# Designing a minibinder against uroporphyrinogen-III synthase

The target was uroporphyrinogen-III synthase from Roseobacteraceae.

Target sequence: MSPTILITRPGHGGADFADRLRAELGADLSIVLSPVMRIEQCGALPDLTRYRTLIFTSRHGVEAYVAKRGRCDLPAFGVGGATAAAARAAGIDVTACGGDAPDLIARMLATKVGQPCLHLRGTHAARNISGALSSAGLETDEAVIYRQAPAALTDEALAVLDGNAPVVVPLFSPRSARLFFDQARGDAPLLVAAISDNAAQEVPDCRVAAIEIAHDPCAEAMLEATKRLLDAAKRLEGRNAAK

Starting binder: MDDEKIEVSAERKGGRIIVRIDYRRKGKPGSEQRIVFRFRSEEEVLSFLDAEKDPEVKRKIQEALERLR

Structure prediction before any mutation:
């Protein structure tokens, strides 16, 4: 019986990580996807006739904007490739900025951008983009149009956790770690790959058979950690079979 | 290759054997990896060691176990 990899990362990120694992280790991997968060649309679009430029900082913002039937004829700025790709797929003329908010802010201030601008954001934003741009003379408003809500583990995930085979759990944020361990039950040996020290701090050490903290907070380091823990899980499997 | 340092410690806690493995790569600041195992018994550790392929990791875990005895 092979160990199971239980992926709790929400959205396309979780599926992408599963695809990368299968590409590197083979199609026979036992992988269960059970996001601990879901993206929920909320709020309403403001009167878009007031605005000349849109700002997206997540593909979730683009998806919520489209679902709310936002117009596609306004130019936009997007943080990162995934956000820009989603906007282009929706027919929006988007300028892709580097991988973070400071790069987007710098790019917009260096460009003759039509204003006012509108930042389409989630309930939790790491940086006050509208405030930073407005203080620099680029009038910018914001609208909260999505949120990341807790999601229950699936019945398949719970069944795996209630079994005896080891379970490898890559955790990509402190919040995902917290939400997973709030729900996790059963006696399956857990081997956790934590993306950072902050994520690892949310893991109860008495609840796990092993924990590895990735050397960098990136997908490549998480793949390496997950592969090591999968090997360790195979070594542990024989000891639990007699139960 | 020869720039990687491996430190291993073990302790008995709560009826378990806790084995900590720290990997540090010389010349790559911030490239530290930490793995912690919580084994149920010394027998479980020894069975785990039989499957370990890295002789330095294997030796250091054996040394850490000897310090517990």
């Amino acid at each position: 019986m092979s160990p199971t990899i239980l992926i709790t990362r929400p959205g396309h990120g979780g599926a992408d990580f599963a695809d990368r694992l299968r590409a590197e280790l083979g199609a026979d991997l036992s992988i269960v996807l059970s996001p601990v968060m879901r993206i929920e649309q909320c709020g309403a679009l403001p009167d878009l006739t007031r605005y000349r430029t849109l700002i997206f900082t997540s593909r979730h913002g683009v998806e919520a904007y489209v679902a709310k039937r936002g117009r596609c004829d306004l130019p936009a700025f997007g943080v990162g490739g995934a956000t820009a790709a989603a906007a282009r797929a929706a027919g929006i003329d988007v300028t892709a900025c580097g991988g973070d908010a400071p790069d987007l802010i710098a790019r917009m201030l260096a460009t003759k951008v039509g204003q006012p601008c509108l930042h389409l954001r989630g309930t939790h934003a790491a940086r006050n983009i509208s405030g930073a741009l407005s203080s620099a003379g680029l009038e910018t408003d914001e609208a909260v149009i999505y949120r990341q809500a807790p999601a229950a583990l699936t019945d398949e995930a719970l069944a795996v956790l209630d079994g005896n085979a080891p379970v490898v759990v890559p955790l990509f944020s402190p919040r995902s770690a917290r939400l997973f361990f709030d729900q996790a039950r059963g006696d399956a040996p857990l081997l956790v790959a934590a993306i950072s020290d902050n994520a690892a701090q949310e893991v109860p050490d008495c609840r796990v058979a092993a924990i590895e903290i990735a050397h960098d907070p990136c997908a490549e380091a998480m793949l390496e950690a997950t592969k090591r823990l999968l090997d360790a899980a195979k070594r542990l499997e024989g000891r639990n079979a007699a139960k | 290759m020869d720039d990687e340092k491996i430190e291993v410690s073990a302790e008995r806690k709560g009826g378990r054997i806790i084995v900590r493995i720290d990997y540090r790569r010389k010349g790559k600041p911030g490239s530290e990896q930490r793995i912690v195992f919580r084994f149920r018994s010394e027998e479980e550790v020894l069975s785990f060691l039989d499957a370990e392929k890295d002789p330095e990791v294997k030796r250091k875990i054996q040394e850490a176990l000897e310090r517990l005895r």

None of these binders was made or assayed; every structure and binding effect is a computed prediction.

## The binder's first helix and third strand

The swap Phe48→Tyr, in the binder's first helix, was predicted to be tolerated. Phenylalanine had rested against Ala232, Arg235 and Leu236 on a target helix. Tyrosine gave up Leu236 but added a hydrogen bond to Arg235, apparently an even trade. The starting design remained the parent, the best design so far and the basis for the next variant.

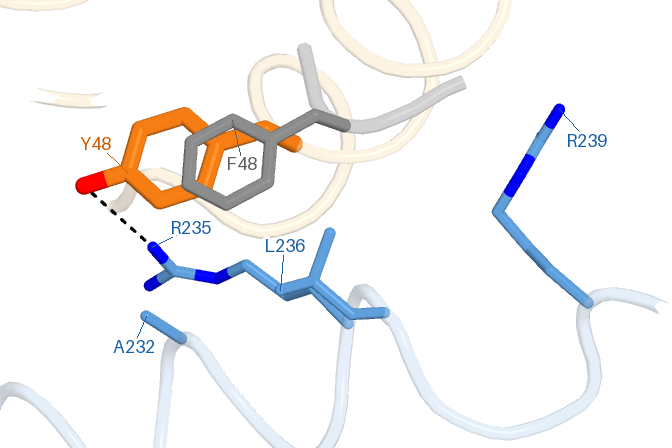
Phe48→Tyr, with the old side chain in gray, the new one in orange and target Ala232, Arg235, Leu236 and Arg239 in blue. Here and below, any dashes link polar atoms that lie close in one sampled model; a bond that most other predictions lack is treated as absent in the text.

Predicted binding was greatly reduced by Phe37→Leu, in the binder's third strand. The ring had lain against target Ala210 and Ala232, bridging a strand and a helix. The variant could not be placed reliably on the target and was dropped. Alanines protrude very little, so leucine may have been too small to fill the space between them.

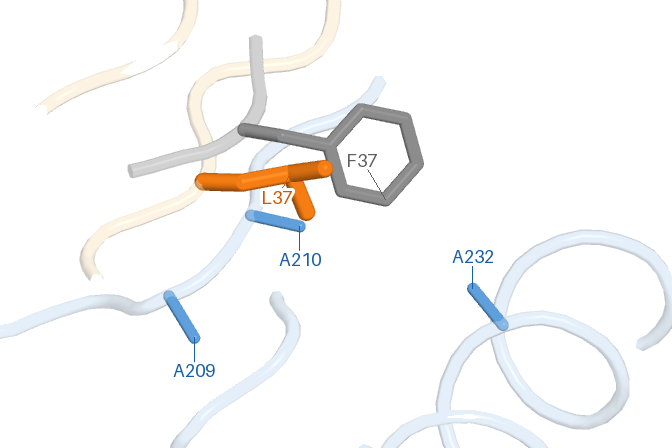
Phe37→Leu beside target Ala209, Ala210 and Ala232.

On the same strand, Ile35→Phe was predicted to be severely damaging. Isoleucine had touched target Glu212, whereas phenylalanine left the model with no dependable bound arrangement. A bulky, rigid ring may have crowded the neighboring target strand. The parent kept Ile35.

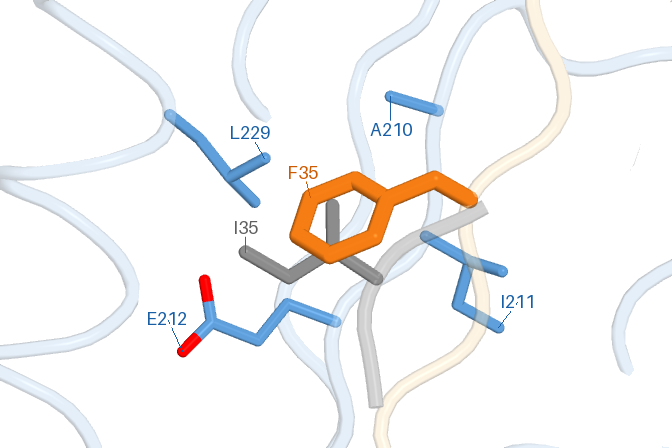
Ile35→Phe with target Ala210, Ile211, Glu212 and Leu229.

Ala51→Gln, in the first helix, was predicted to boost binding. Both residues leaned against target Arg235, so no new partner explained the gain. Glutamine's longer, polar side chain may simply have suited a charged neighbor better than a methyl group did. This variant became the parent.

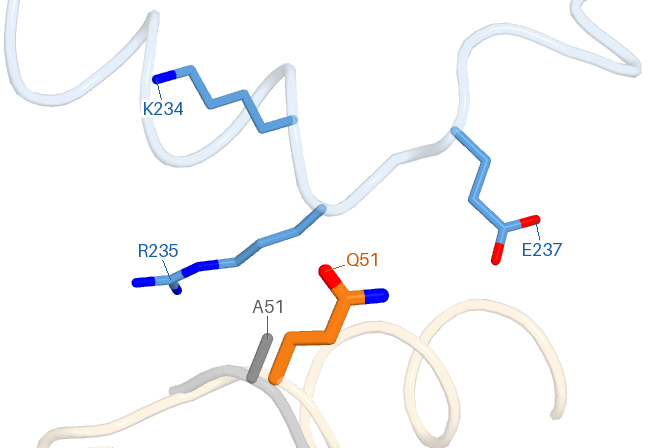
Ala51→Gln near target Lys234, Arg235 and Glu237.

With Ile35→Thr, the design was far more likely to bind, by the model. In the parent, isoleucine had pressed a nonpolar side chain against the target's charged Glu212 and Arg228. Threonine left Arg228 but stayed against Glu212 and hydrogen-bonded to it, probably benefiting from a hydroxyl on a branched side chain well suited to strands. Elsewhere, binder Arg38 settled against target Ala209, and binder Gln51 gained a hydrogen bond to the backbone of target Arg235. Thr35 was carried forward with Gln51.

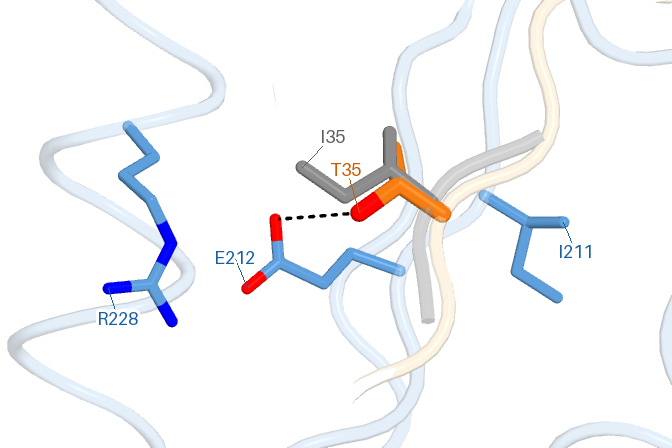
Ile35→Thr alongside target Ile211, Glu212 and Arg228.

## The target helix around Arg235 and Arg239

Phe48→Trp was predicted to diminish binding. Tryptophan still met target Arg235 and Leu236, but it lost the contact with Ala232 and the hydrogen bond that the Phe48 backbone had made to Arg235 in this parent. Binder Arg38 also lost its packing against target Ala209. The larger ring system probably could not sit as close to the target helix, and the swap was not kept.

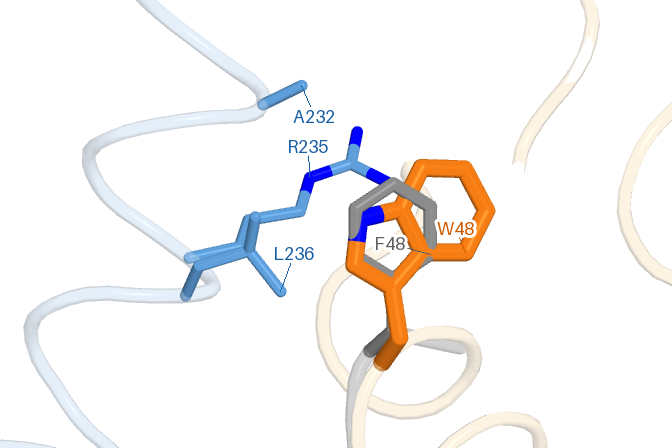
Phe48→Trp with target Ala232, Arg235 and Leu236.

A turn earlier in the binder's helix, Glu44→Leu made the design much less likely to bind, by the model. Glutamate had lain alongside target Arg239 and formed a salt bridge with it. No trustworthy complex emerged for the variant, plausibly because leucine offered the arginine no opposite charge. Glu44 was retained.

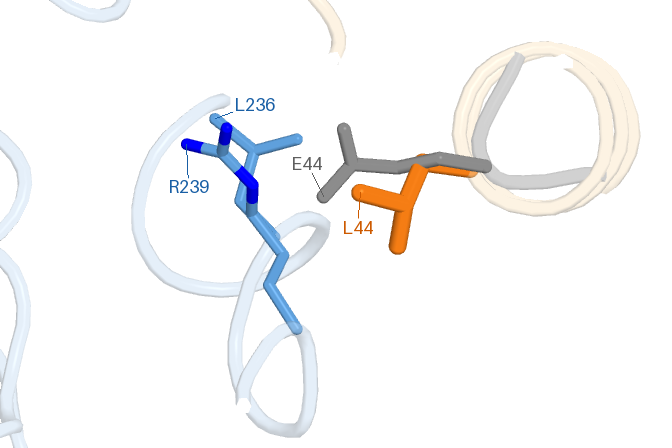
Glu44→Leu, laid onto the parent's pose, with target Leu236 and Arg239.

Glu52→Gln, in the loop after that helix, sharply reduced predicted binding. Glutamate had held target Arg235 through close contact and a salt bridge; glutamine, similar in size but neutral, only grazed it. Binder Phe48 also came away from target Ala232, so the cost may have reflected both the missing charge and disturbed packing nearby. The variant was discarded.

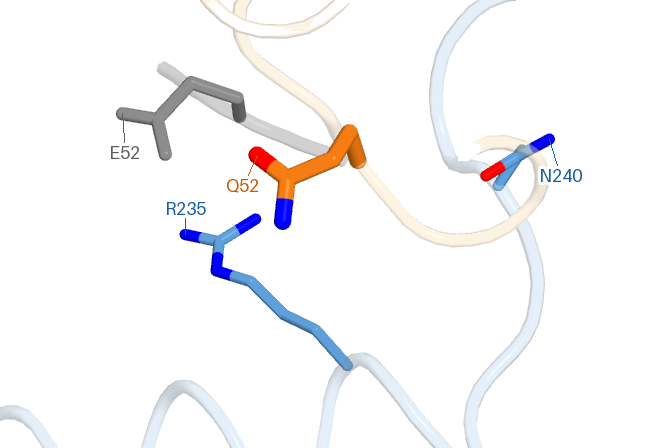
Glu52→Gln near target Arg235 and Asn240.

## The paired strands around target Glu212

The swap Thr35→Val was predicted to be highly damaging. Valine has nearly the shape of threonine, with a methyl in place of the hydroxyl, and it still touched target Glu212 but could not hydrogen-bond to it. Together with the isoleucine and phenylalanine results, this pointed to the hydroxyl, more than smaller size, as the source of threonine's advantage. Thr35 stayed.

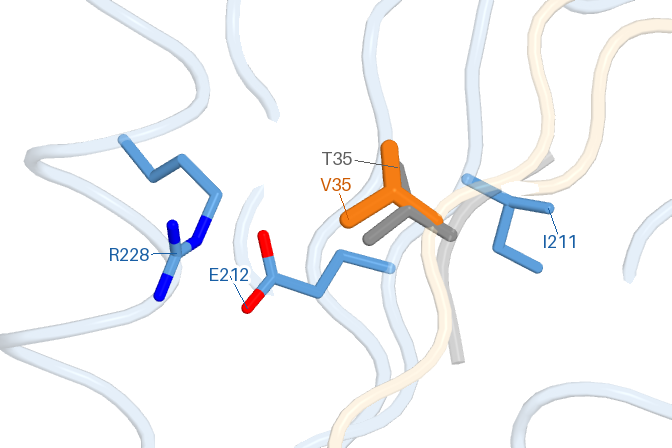
Thr35→Val beside target Ile211, Glu212 and Arg228.

Predicted binding was essentially unchanged by Val36→Ile. Either residue nestled against target Ile211 and hydrogen-bonded to it backbone to backbone, as paired β-strands do. Both side chains favor strands, and the extra carbon seemed to add nothing useful, so the parent kept valine.

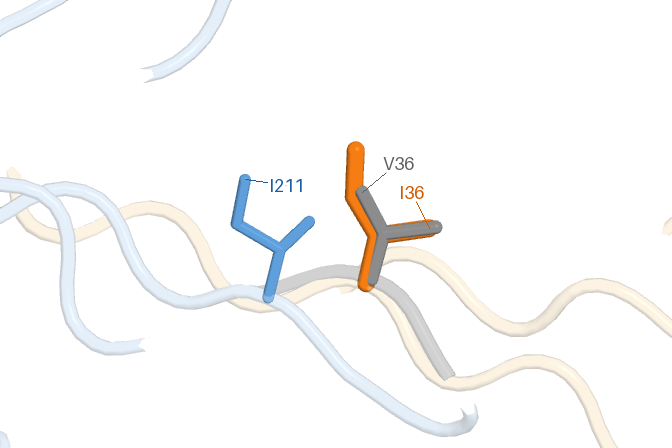
Val36→Ile next to target Ile211.

Gln33→Leu, at the start of the binder's third strand, was predicted to be damaging. Glutamine had hydrogen-bonded to target Glu212 and Arg228 while lying against them. Leucine preserved only the packing, and perhaps offered those charged residues too little in exchange. It was not adopted.

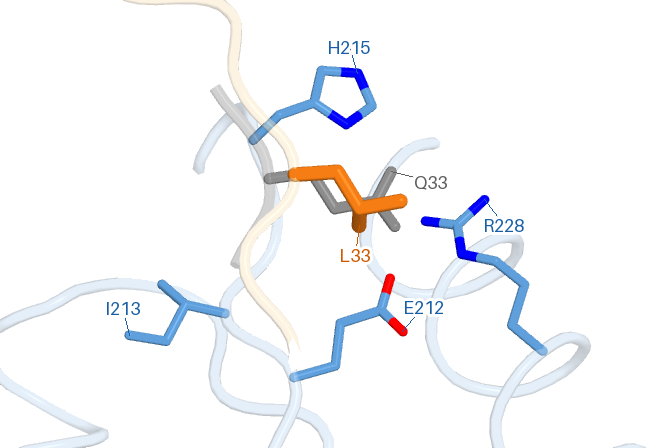
Gln33→Leu with target Glu212, Ile213, His215 and Arg228.

At the same position, Gln33→Tyr was predicted to be advantageous. Tyrosine likewise lay against target Glu212 and Arg228 without glutamine's hydrogen bonds, so those bonds were not essential. Binder Arg38 also lost its packing against target Ala209. The contacts did not explain why tyrosine and leucine differed, although a broad aromatic face generally suits arginine better than an aliphatic group does. Tyr33 joined Thr35 and Gln51 in the parent.

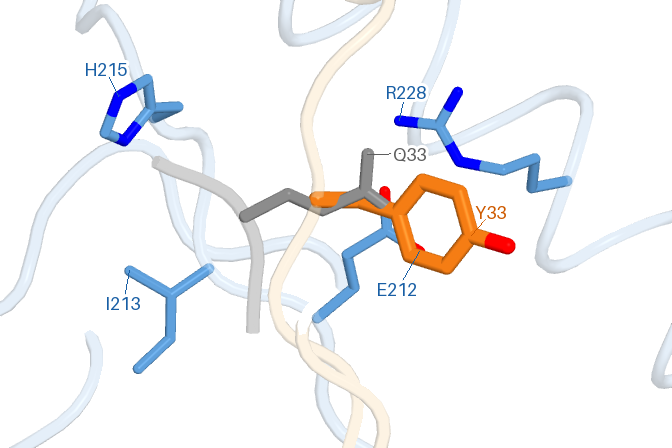
Gln33→Tyr with target Glu212, Ile213, His215 and Arg228.

Farther along the strand, Arg38→Phe left the design about as likely to bind, by the model. Arginine had hydrogen-bonded to the backbone of target Asp205. Phenylalanine lost that bond but spread across Asp205, Val208, Ala209 and Ile211, while its backbone stayed paired with Ala209 and gained a hydrogen bond to target Arg239.

Other contacts shifted too. Binder Arg16 took over bonding to the Asp205 backbone, the backbone of binder Glu32 bonded to target Arg228, and binder Glu44 regained a salt bridge to Arg239 that this parent lacked. Meanwhile, binder Val36 and Phe39 lost their packing against target Ile211 and Leu236, respectively. Gains and losses appeared to cancel, and Arg38 was kept.

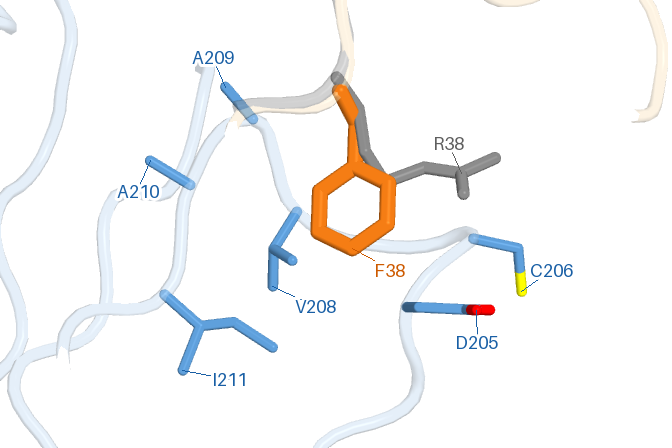
Arg38→Phe among target Asp205, Val208, Ala209 and Ile211.

## The binder's loops and helix face

Lys53→Arg, in the loop following the first helix, was predicted to be tolerated. Lysine had only brushed target Arg235, and arginine found no lasting partner. Exchanging positive residues at the rim presumably mattered little, and the parent stood.

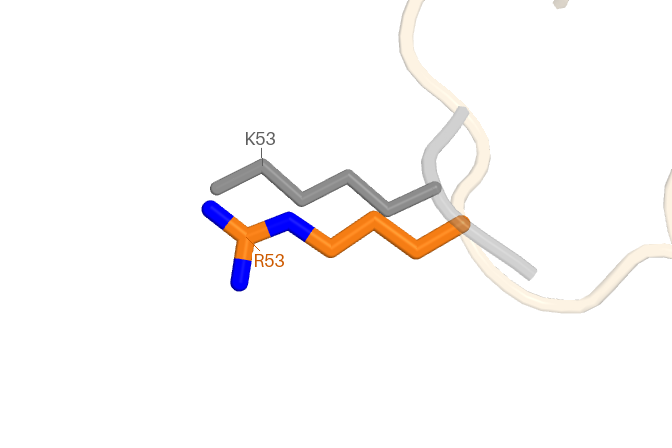
Lys53→Arg, with no target residue near enough to be drawn.

In the loop before the third strand, Gly30→Ser made no appreciable difference to predicted binding. The glycine backbone had hydrogen-bonded to target Arg228, whereas serine merely skimmed target Glu220 and Ala221. That bond therefore seemed dispensable, but Gly30 remained.

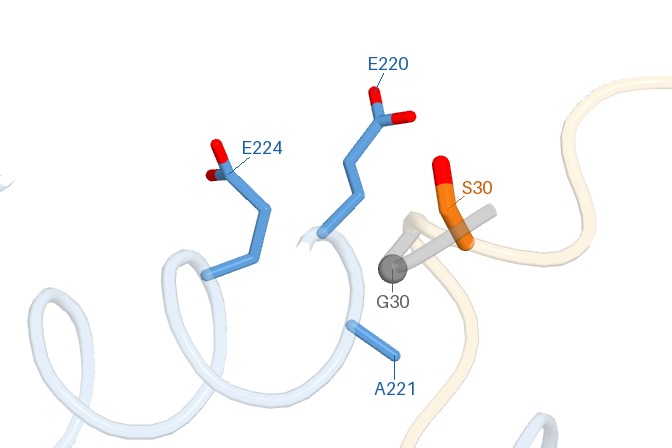
Gly30→Ser near target Glu220, Ala221 and Glu224.

With Phe48→Val, predicted binding was about the same. Valine kept the contacts with target Ala232 and Leu236 but no longer reached Arg235, which also lost its salt bridge to binder Glu52. In possible compensation, binder Ser47 hydrogen-bonded to target Arg239, and binder Gln51 touched target Asp231 and bonded to the Ala232 backbone. Tyrosine and valine both preserved the Ala232 contact that tryptophan lost, suggesting that it mattered more than an aromatic ring. The swap was not carried forward.

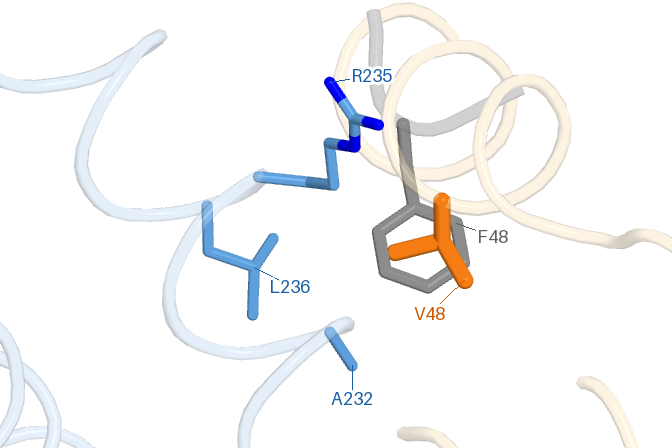
Phe48→Val beside target Ala232, Arg235 and Leu236.

## The whole interface

The best design carried Gln33→Tyr + Ile35→Thr + Ala51→Gln and was, by the model, far more likely to bind than the starting design.

Final binder: MDDEKIEVSAERKGGRIIVRIDYRRKGKPGSEYRTVFRFRSEEEVLSFLDQEKDPEVKRKIQEALERLR

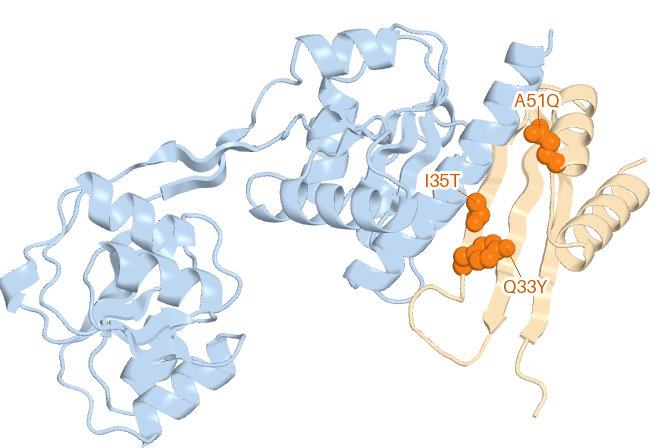
The final complex, with the target in pale blue, the binder in pale orange and the side chains of Tyr33, Thr35 and Gln51 as orange spheres.

The predictions favored a binder strand paired with the target's backbone, through binder Arg34, Val36 and Arg38 opposite target Ile213, Ile211 and Ala209, with Arg34 also forming a salt bridge to target Asp197. Along that strand they preferred tyrosine at position 33, a small hydroxyl-bearing residue at 35 for target Glu212, and phenylalanine at 37 over target Ala210 and Ala232.

Facing the target helix, they favored a hydrophobic residue at binder position 48 that reached target Ala232, glutamine over alanine at 51, and glutamates at 44 and 52 near target Arg239 and Arg235. Those negative charges may have mattered more than any fixed pairing: binder Glu43 made the bridge to Arg239 in the final complex, and a tolerated variant lacked the Glu52 bridge.

Binder positions 30, 36, 38 and 53 accepted the swaps tried without predicted gain. The changes to avoid, by the model, were leucine at 33 or 37, nonpolar side chains at 35, tryptophan at 48 and removal of the negative charge at 44 or 52.